# Fitting a minibinder to an RsbRD N-terminal domain

Our target is a bacterial protein annotated as an RsbT co-antagonist protein with an RsbRD N-terminal domain. The site is a largely helical surface, with a few loops, where hydrophobic side chains lie among charged ones.

Here is the target sequence: MVSQRLIDLVERSGEELTNRLVKDLLAREETRHLRELRHNRLYAQVYDVYNMLNSWLNSAMTKGKIVEHYVEMGREKYNEGIPLSEVIMTLMLIKRHLWLFAIEKKVFEPERNVENVLELNNRVVFFFDRIIWCVSVGYEGEQKEDTYRA

And here is our starting minibinder, 80 residues long, which faces the site with two helices: SSEVKDEIEDKKQDFNDEVADILVKYLRKFAELDDESDDDDDEEVQEKRRELLEQLDEELDEALDEFLEEVYEILERDKQ

Folding the sequences together gives this model.
């Protein structure tokens, strides 16, 4: 099953995926405010997204846990001073690096029906769309609360 | 704002659709490359594969840049 091959790749290669993504993020002007984070914190945050995706694809993660986790991440990013646009960019880059890596490692080449790869892509897209929404909610909620306190 | 989130969501959906189209195009190109060669270890095939990966990377980067420009514009209008 192509989905199992992707799950296995992420499980065994999560550190390499994270290293590649973090290197890219630190080199980009579009995510320049991430350079203000400690490296181990940025690494841990990226690694967490790959692990949570894997759990989602494995049916080991509930909808409620995803919402709670990524709303909190949104609050954290606001308090860390990271622009919301950079948070969204980071999540999109995590997805992009996943596909490039999976293609490089020939995860999809045994698959004879491209529609199975497209179905897997839809599941991955659904995960990222949900967490972008959750992060945006947490970010804006924290921003609104900060305004009231001021 | 709610209106800003709706606009970003619309642009995100456009981006996701474009990425899906790019992925289909390149999966087909990789399949064609495999059909041209019996030997996956062929150095010429591996070089062509690296070229396809670079082209894919470039197309995804252009799609992402376009999306971010639109998000930036939406966020700048909301400041006014």
């Amino acid at each position: 099953m192509v989905s199992q091959r992707l799950i296995d790749l992420v499980e065994r290669s999560g550190e390499e995926l994270t290293n590649r993504l973090v290197k890219d993020l630190l080199a980009r002007e579009e995510t320049r405010h991430l350079r203000e984070l400690r490296h181990n914190r940025l690494y841990a945050q990226v690694y967490d997204v790959y692990n949570m995706l894997n759990s989602w694809l494995n049916s080991a993660m509930t909808k409620g846990k995803i919402v709670e986790h990524y709303v909190e991440m949104g609050r954290e990013k606001y308090n860390e001073g990271i622009p919301l646009s950079e948070v969204i960019m980071t999540l999109m880059l995590i997805k992009r690096h996943l596909w490039l890596f999976a293609i490089e490692k020939k995860v999809f080449e045994p698959e004879r029906n491209v529609e199975n790869v497209l179905e897997l892509n839809n599941r991955v897209v659904f995960f990222f769309d949900r967490i972008i929404w959750c992060v945006s909610v947490g970010y804006e909620g924290e921003q609104k609360e900060d305004t009231y306190r001021a | 704002s709610s209106e800003v989130k709706d606009e970003i969501e619309d642009k995100k959906q456009d981006f996701n659709d474009e990425v899906a189209d790019i992925l289909v195009k390149y999966l087909r190109k990789f399949a064609e490359l495999d059909d041209e060669s019996d030997d996956d270890d062929d150095e010429e095939v591996q070089e062509k594969r690296r070229e396809l990966l670079e082209q894919l990377d470039e197309e995804l980067d252009e799609a992402l840049d376009e999306f971010l420009e639109e998000v930036y514009e939406i966020l700048e209008r909301d400041k006014q």

Everything you will see, structures and outcomes alike, is computed rather than measured. Each trial alters the binder and compares the result with the working design, meaning the best one so far.

## Trial 1: Leu53His

Leu53His is worth a look, because it is predicted to impair binding. Leu53, on the binder's second helix, rests against target Ile103. With histidine there, the binder cannot be placed reliably on the target. A polar ring may be a poor substitute for that hydrophobic contact in this design, and we keep the leucine.

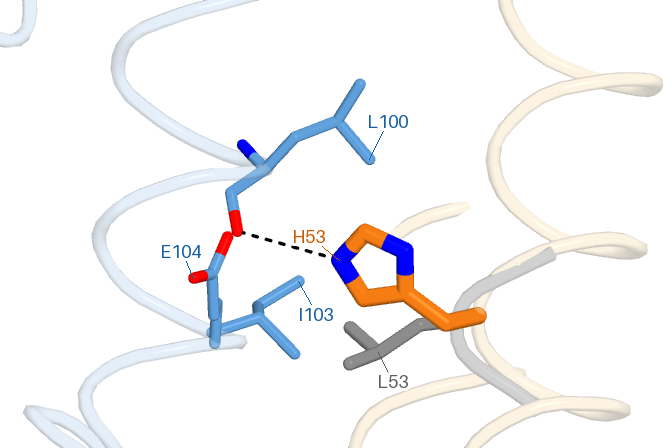
Leu53His beside target Leu100, Ile103 and Glu104, with the old side chain in gray, the new one in orange and target residues in blue. In every panel, a dashed line is a polar contact in that particular model; the text follows the consensus of the predictions, so the two can differ.

## Trial 2: Ala20Val and Asp61Gln

Against the working design, Ala20Val with Asp61Gln is predicted to make a poorer binder. Ala20, on the first helix, only grazes target Leu118 and Asn121, while Asp61, on the second, forms salt bridges with target Arg28 and Arg96. The variant has no trustworthy binding geometry. Losing the negative charge is a plausible cause, though the bulkier valine could also matter. Neither stays.

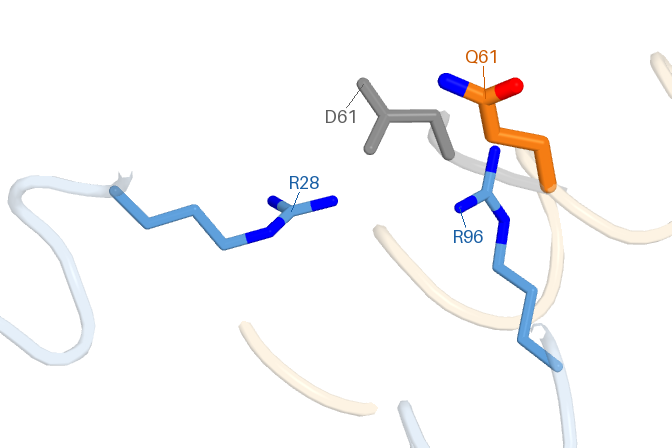
Asp61Gln with target Arg28 and Arg96.

## Trial 3: Asn16Thr

Once Asn16Thr is made, the predicted interaction is undermined. Asn16, on the first helix, hydrogen-bonds to target Lys95 and Asp129 and leans on Val125. Threonine is shorter and branches near the backbone, so it probably cannot reach the same partners. No convincing complex emerges, and asparagine stays.

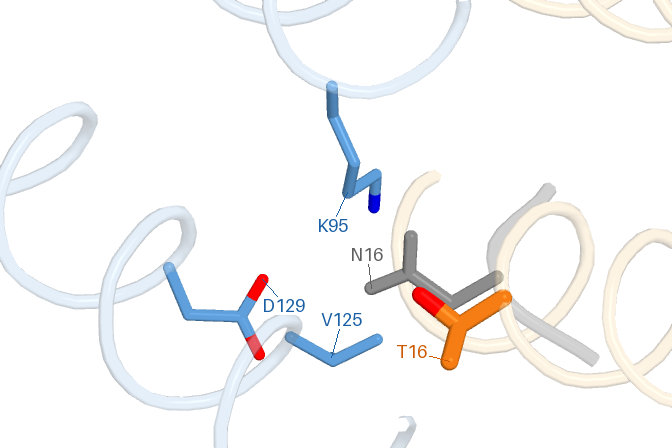
Asn16Thr with target Lys95, Val125 and Asp129.

## Trial 4: Phe30Ile and Phe67Ile

The pair Phe30Ile and Phe67Ile underperforms the working design in predicted binding. Phe30, on the first helix, covers target Ile103, and Phe67, on the second, covers target Met92. With the isoleucines, the binder's position becomes uncertain. They may offer too little surface in place of the rings, but we cannot tell which matters more, and we drop both.

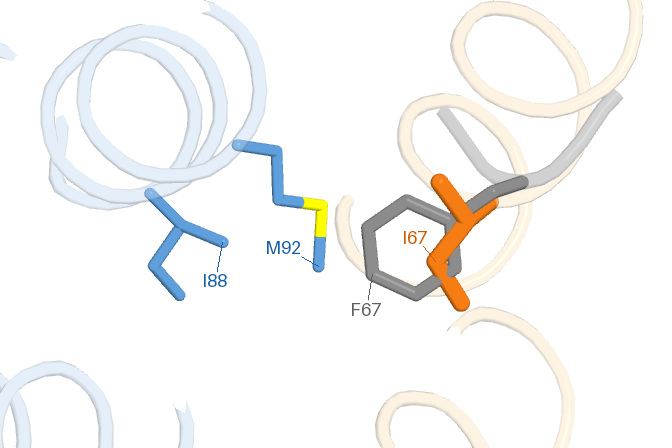
Phe67Ile with target Ile88 and Met92.

## Trial 5: Leu23Met, Leu56Ala, Leu60Phe and Asp61Ser

For the variant carrying Leu23Met, Leu56Ala, Leu60Phe and Asp61Ser, predicted affinity is lower. Binder Leu23 lightly brushes target Trp99, Ile103 and Asn121. On the second helix, Leu56 and Leu60 both meet target Leu100, and Leu60 also lies against target Arg96. The set reshapes this hydrophobic patch while removing the neighboring acid, and no dependable complex results. We discard it without singling out a culprit.

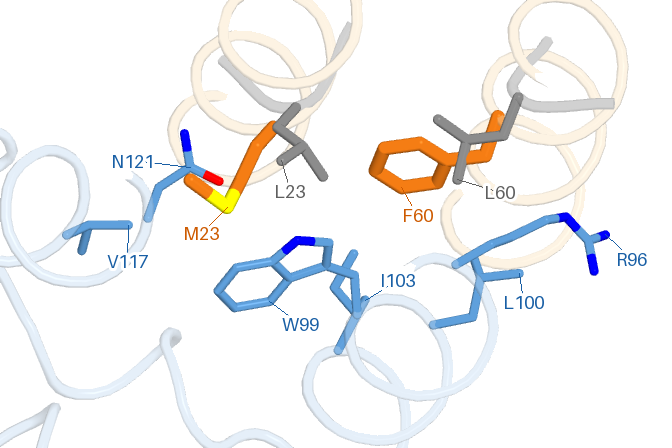
Leu23Met and Leu60Phe with target Arg96, Trp99, Leu100, Ile103, Val117 and Asn121.

## Trial 6: Val24Met and Asp57Trp

Val24Met with Asp57Trp deserves a look, because the pair is predicted to weaken binding. Binder Val24 touches target Leu118. Binder Asp57 engages target Arg96 through a salt bridge and a backbone hydrogen bond, and also touches Leu100. Tryptophan adds bulk and cannot supply that charge, which may explain why the placement becomes doubtful, although methionine could contribute. We leave both behind.

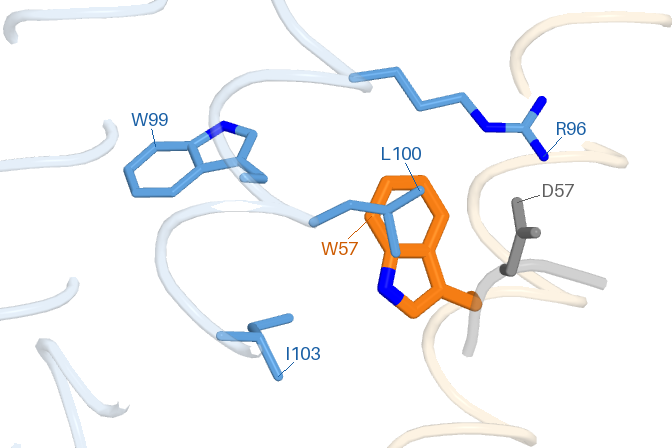
Asp57Trp with target Arg96, Trp99, Leu100 and Ile103.

## Trial 7: Leu60Val

Compared with the working design, Leu60Val is expected to leave a weaker binder. Here position 60 changes alone. Valine is still hydrophobic, but it is shorter and less comfortable in a helix, so it may fall short of target Arg96 and Leu100. The complex is no longer well defined, and leucine remains.

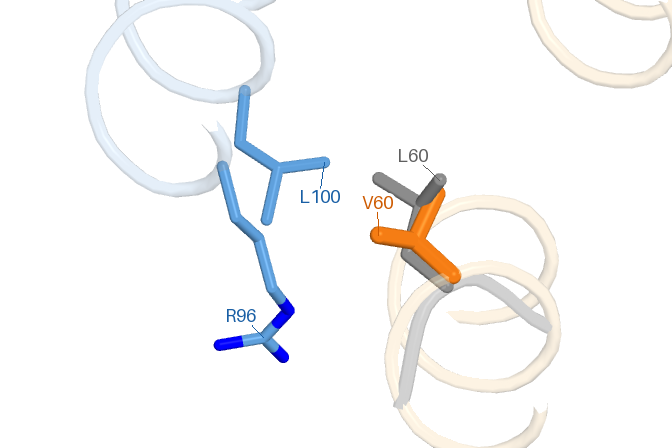
Leu60Val with target Arg96 and Leu100.

## Trial 8: Leu60Ala

With Leu60Ala in place, the modelled interaction is weakened, and again the binder finds no clear seat. Alanine suits helices well, so helix preference alone is unlikely to explain both this result and the last. The simpler inference is that leucine's size and shape fit the space against target Arg96 and Leu100. We keep it.

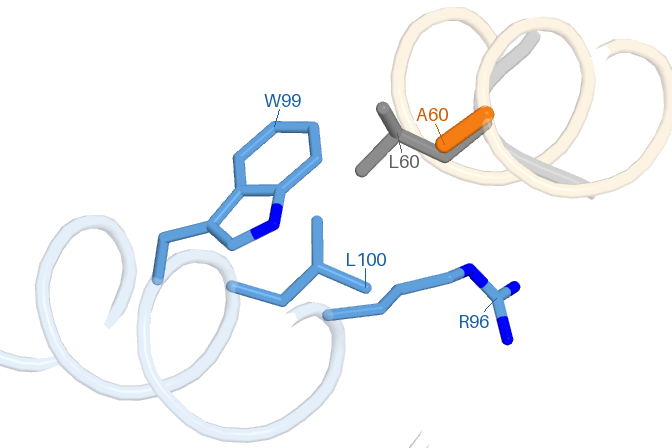
Leu60Ala with target Arg96, Trp99 and Leu100.

## Trial 9: Ala31Phe

Ala31Phe outperforms the working design in predicted binding, by a wide margin. Ala31, on the first helix, has no lasting contact with the target. Phenylalanine reaches target Phe108, Glu109, Arg112 and Val114, and there is a backbone hydrogen bond with Arg112.

Its neighbors respond too. Binder Asp34 and Asp35 gain salt bridges to target Arg112, Asp34 loses its unfavorable approach to target Glu109, and binder Leu27 picks up target Ile103. The ring seems to anchor this stretch of helix on previously unused surface. This becomes the working design.

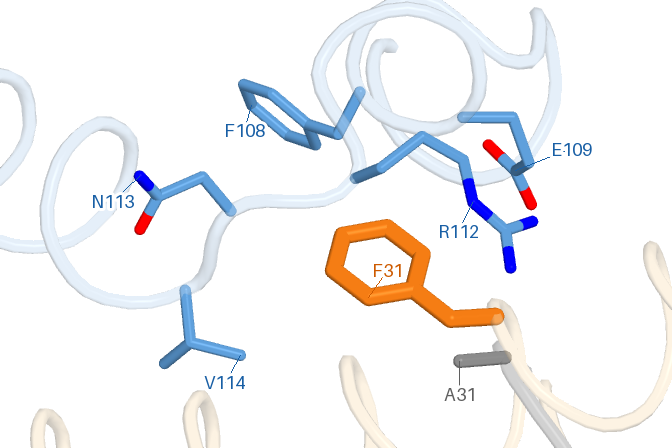
Ala31Phe with target Phe108, Glu109, Arg112, Asn113 and Val114.

## Trial 10: Phe31Leu and Asp65Lys

With Phe31Leu and Asp65Lys, computed affinity falls below the working design's. Leucine still touches target Glu109 and Arg112, but loses Phe108, Val114 and the backbone hydrogen bond. Binder Asp34 again sits unfavorably near target Glu109. On the second helix, Lys65 removes a like-charge pairing with target Glu30, yet hardly reaches it. The missing ring is the likelier cause, though it is not isolated here. Neither replacement stays.

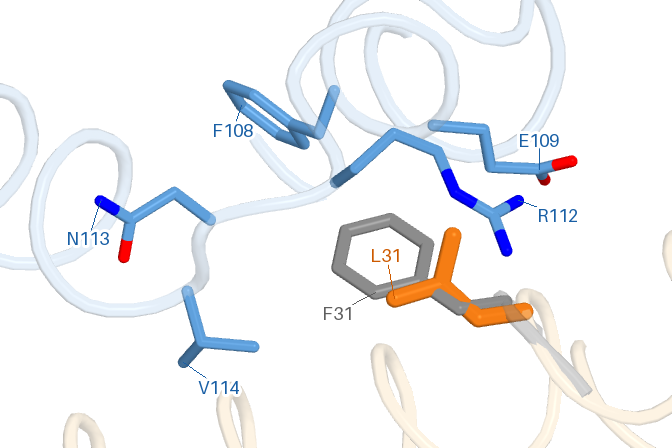
Phe31Leu with target Phe108, Glu109, Arg112, Asn113 and Val114.

## Trial 11: Arg49Tyr and Asp61Tyr

Arg49Tyr with Asp61Tyr merits a look, because the pair is predicted to impair binding severely. Arg49, on the second helix, hydrogen-bonds to the backbone of target Ile103, forms a salt bridge with Glu109 and lies along Lys106, despite their shared charge. Binder Asp61 pairs with target Arg28 and Arg96. Neutral tyrosines can make none of those salt bridges, which probably explains why no credible complex remains. We discard both.

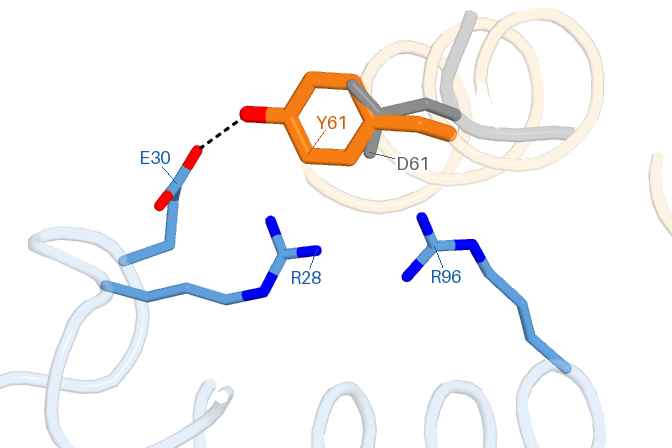
Asp61Tyr with target Arg28, Glu30 and Arg96.

## Trial 12: Asp61Glu

Against the working design, Asp61Glu is predicted to give a better binder. Glutamate keeps the salt bridges to target Arg28 and Arg96, while coming close to the similarly charged Glu30. The contacts alone do not explain the gain, though a longer reach or a better helix preference might. Notice that every variant lacking an acid here has fared worse, always with other replacements present. We carry Glu61 forward.

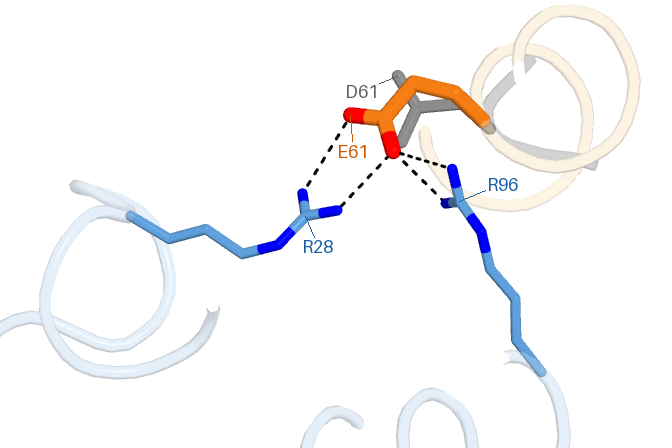
Asp61Glu with target Arg28 and Arg96.

## Trial 13: Lys5Arg

Once Lys5Arg is made, the predicted interaction is preserved at about the same level. Near the start of the first helix, arginine retains lysine's salt bridge to target Glu140 and adds contact with Ser136 and Val137. Elsewhere, binder Phe67 gains target Ile88 and binder Leu75 gains target Leu84 and Ser85, while binder Leu23 loses target Trp99. Extra contacts need not bring a net benefit, and the working design keeps lysine.

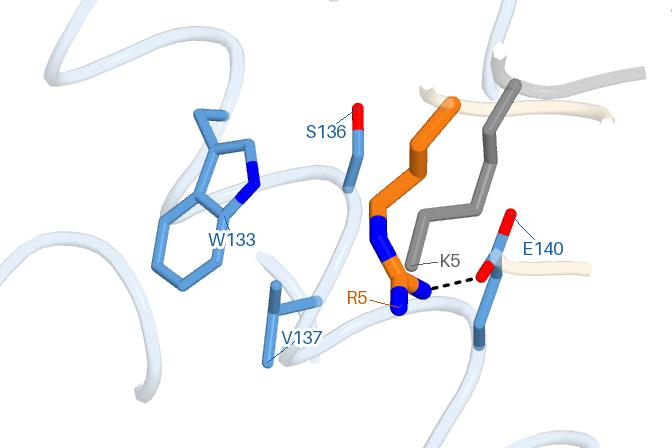
Lys5Arg with target Trp133, Ser136, Val137 and Glu140.

## Trial 14: Leu68Met and Tyr72Arg

Together, Leu68Met and Tyr72Arg surpass the working design in predicted binding. Both lie late in the second helix. Methionine keeps leucine's contact with target Met89 and extends to Ser85. Tyr72 has no steady partner, and arginine only skims target Glu30, Ser85 and Met89. Farther away, binder Lys5 gains target Trp133 and Val137, and binder Lys12 trades its salt bridge with target Asp129 for a backbone hydrogen bond. Flexible methionine may fit the surface better, but the credit belongs to the pair, and both go forward.

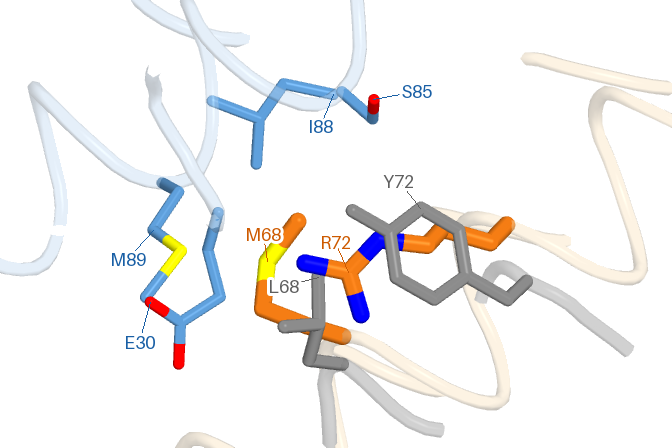
Leu68Met and Tyr72Arg with target Glu30, Ser85, Ile88 and Met89.

## Trial 15: Arg49Phe

For the Arg49Phe variant, predicted affinity is much lower. Arginine's links to the target's Ile103 backbone and Glu109 disappear, phenylalanine finds no stable partner, and the binder adopts a different pose. Taken with the earlier tyrosine variant, this suggests that the position needs arginine's charge and hydrogen bonding to hold the binder in register. Arg49 stays.

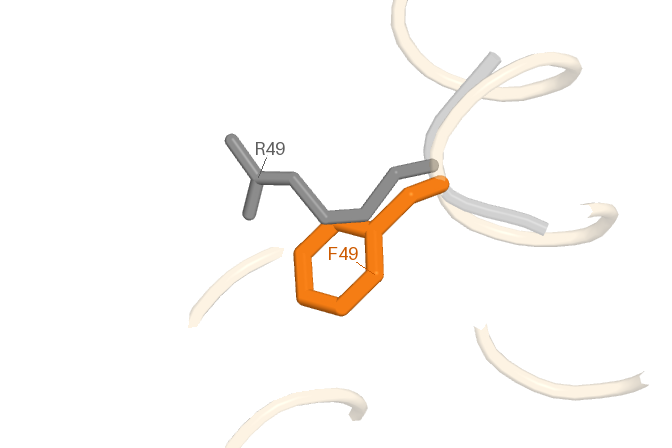
Arg49Phe, with the old binder laid onto the new pose and no target residue near enough to draw.

## Trial 16: Lys5Arg, Val19Glu, Asp34Phe and Leu53His

The set Lys5Arg, Val19Glu, Asp34Phe and Leu53His is worth a look, because it is predicted to improve binding. Arg5 keeps lysine's partners, target Trp133, Val137 and Glu140, and adds Ser136. Val19 has no regular contact, whereas Glu19 forms a salt bridge with target Lys95. Phe34 gives up aspartate's salt bridges to target Lys106 and Arg112, and lies against Glu109 and Arg112. His53 loses target Ile103 but keeps Glu104, and now touches Leu100 and hydrogen-bonds to its backbone. Binder Lys12 and Gln13 also gain polar links to target Asp129.

Remember that, on their own in earlier designs, Lys5Arg made little difference and Leu53His was unfavorable. The surroundings may have changed their effects, or the other replacements may carry them. We keep all four without crediting any one.

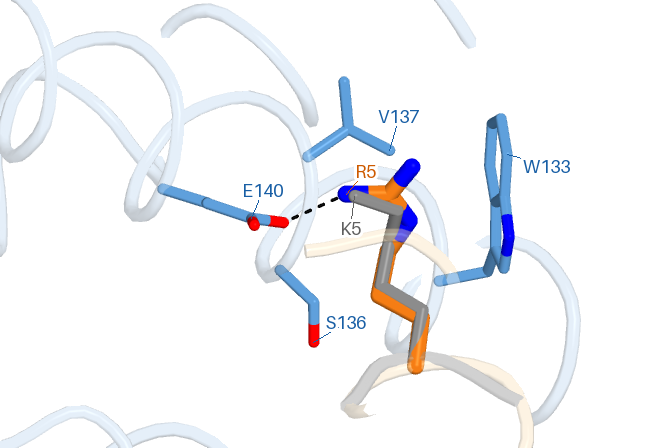
Lys5Arg with target Trp133, Ser136, Val137 and Glu140.

## What the predictions favor

Our best design overall carries Lys5Arg, Val19Glu, Ala31Phe, Asp34Phe, Leu53His, Asp61Glu, Leu68Met and Tyr72Arg. It is predicted to bind far better than the start, with a confidently modelled interface.

Here is its sequence: SSEVRDEIEDKKQDFNDEEADILVKYLRKFFELFDESDDDDDEEVQEKRRELHEQLDEELEEALDEFMEEVREILERDKQ

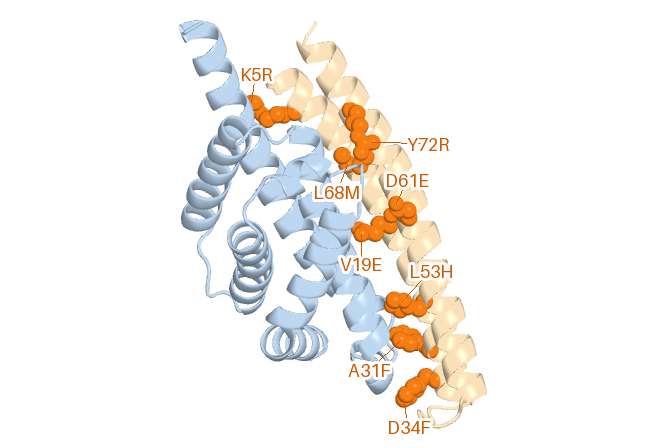
The whole final complex, with the target in pale blue, the binder in pale orange and side chains that differ from the start as orange spheres.

So what does this target want? On the binder's first helix, the predictions favor an aromatic ring at 31, against target Phe108 and Val114, and asparagine at 16, facing target Asp129. On the second, they favor arginine at 49, reaching the target's Glu109 and Ile103 backbone, and leucine at 60, beside target Arg96. They also favor an acid at 61, preferably glutamate, for target Arg28 and Arg96.

Other preferences rest on grouped replacements and are less certain. These include keeping binder Phe30, Leu56 and Phe67 on hydrophobic surface and Asp57 beside target Arg96, and adding binder Glu19 opposite target Lys95 and Met68 against target Met89.

The predictions argue against shrinking binder residues 31 or 60, putting threonine at 16, exchanging Arg49 for an aromatic ring, or neutralizing the acids that face target Arg96. They favor filling unused hydrophobic surface while preserving the charge pairs that appear to hold the helices in place.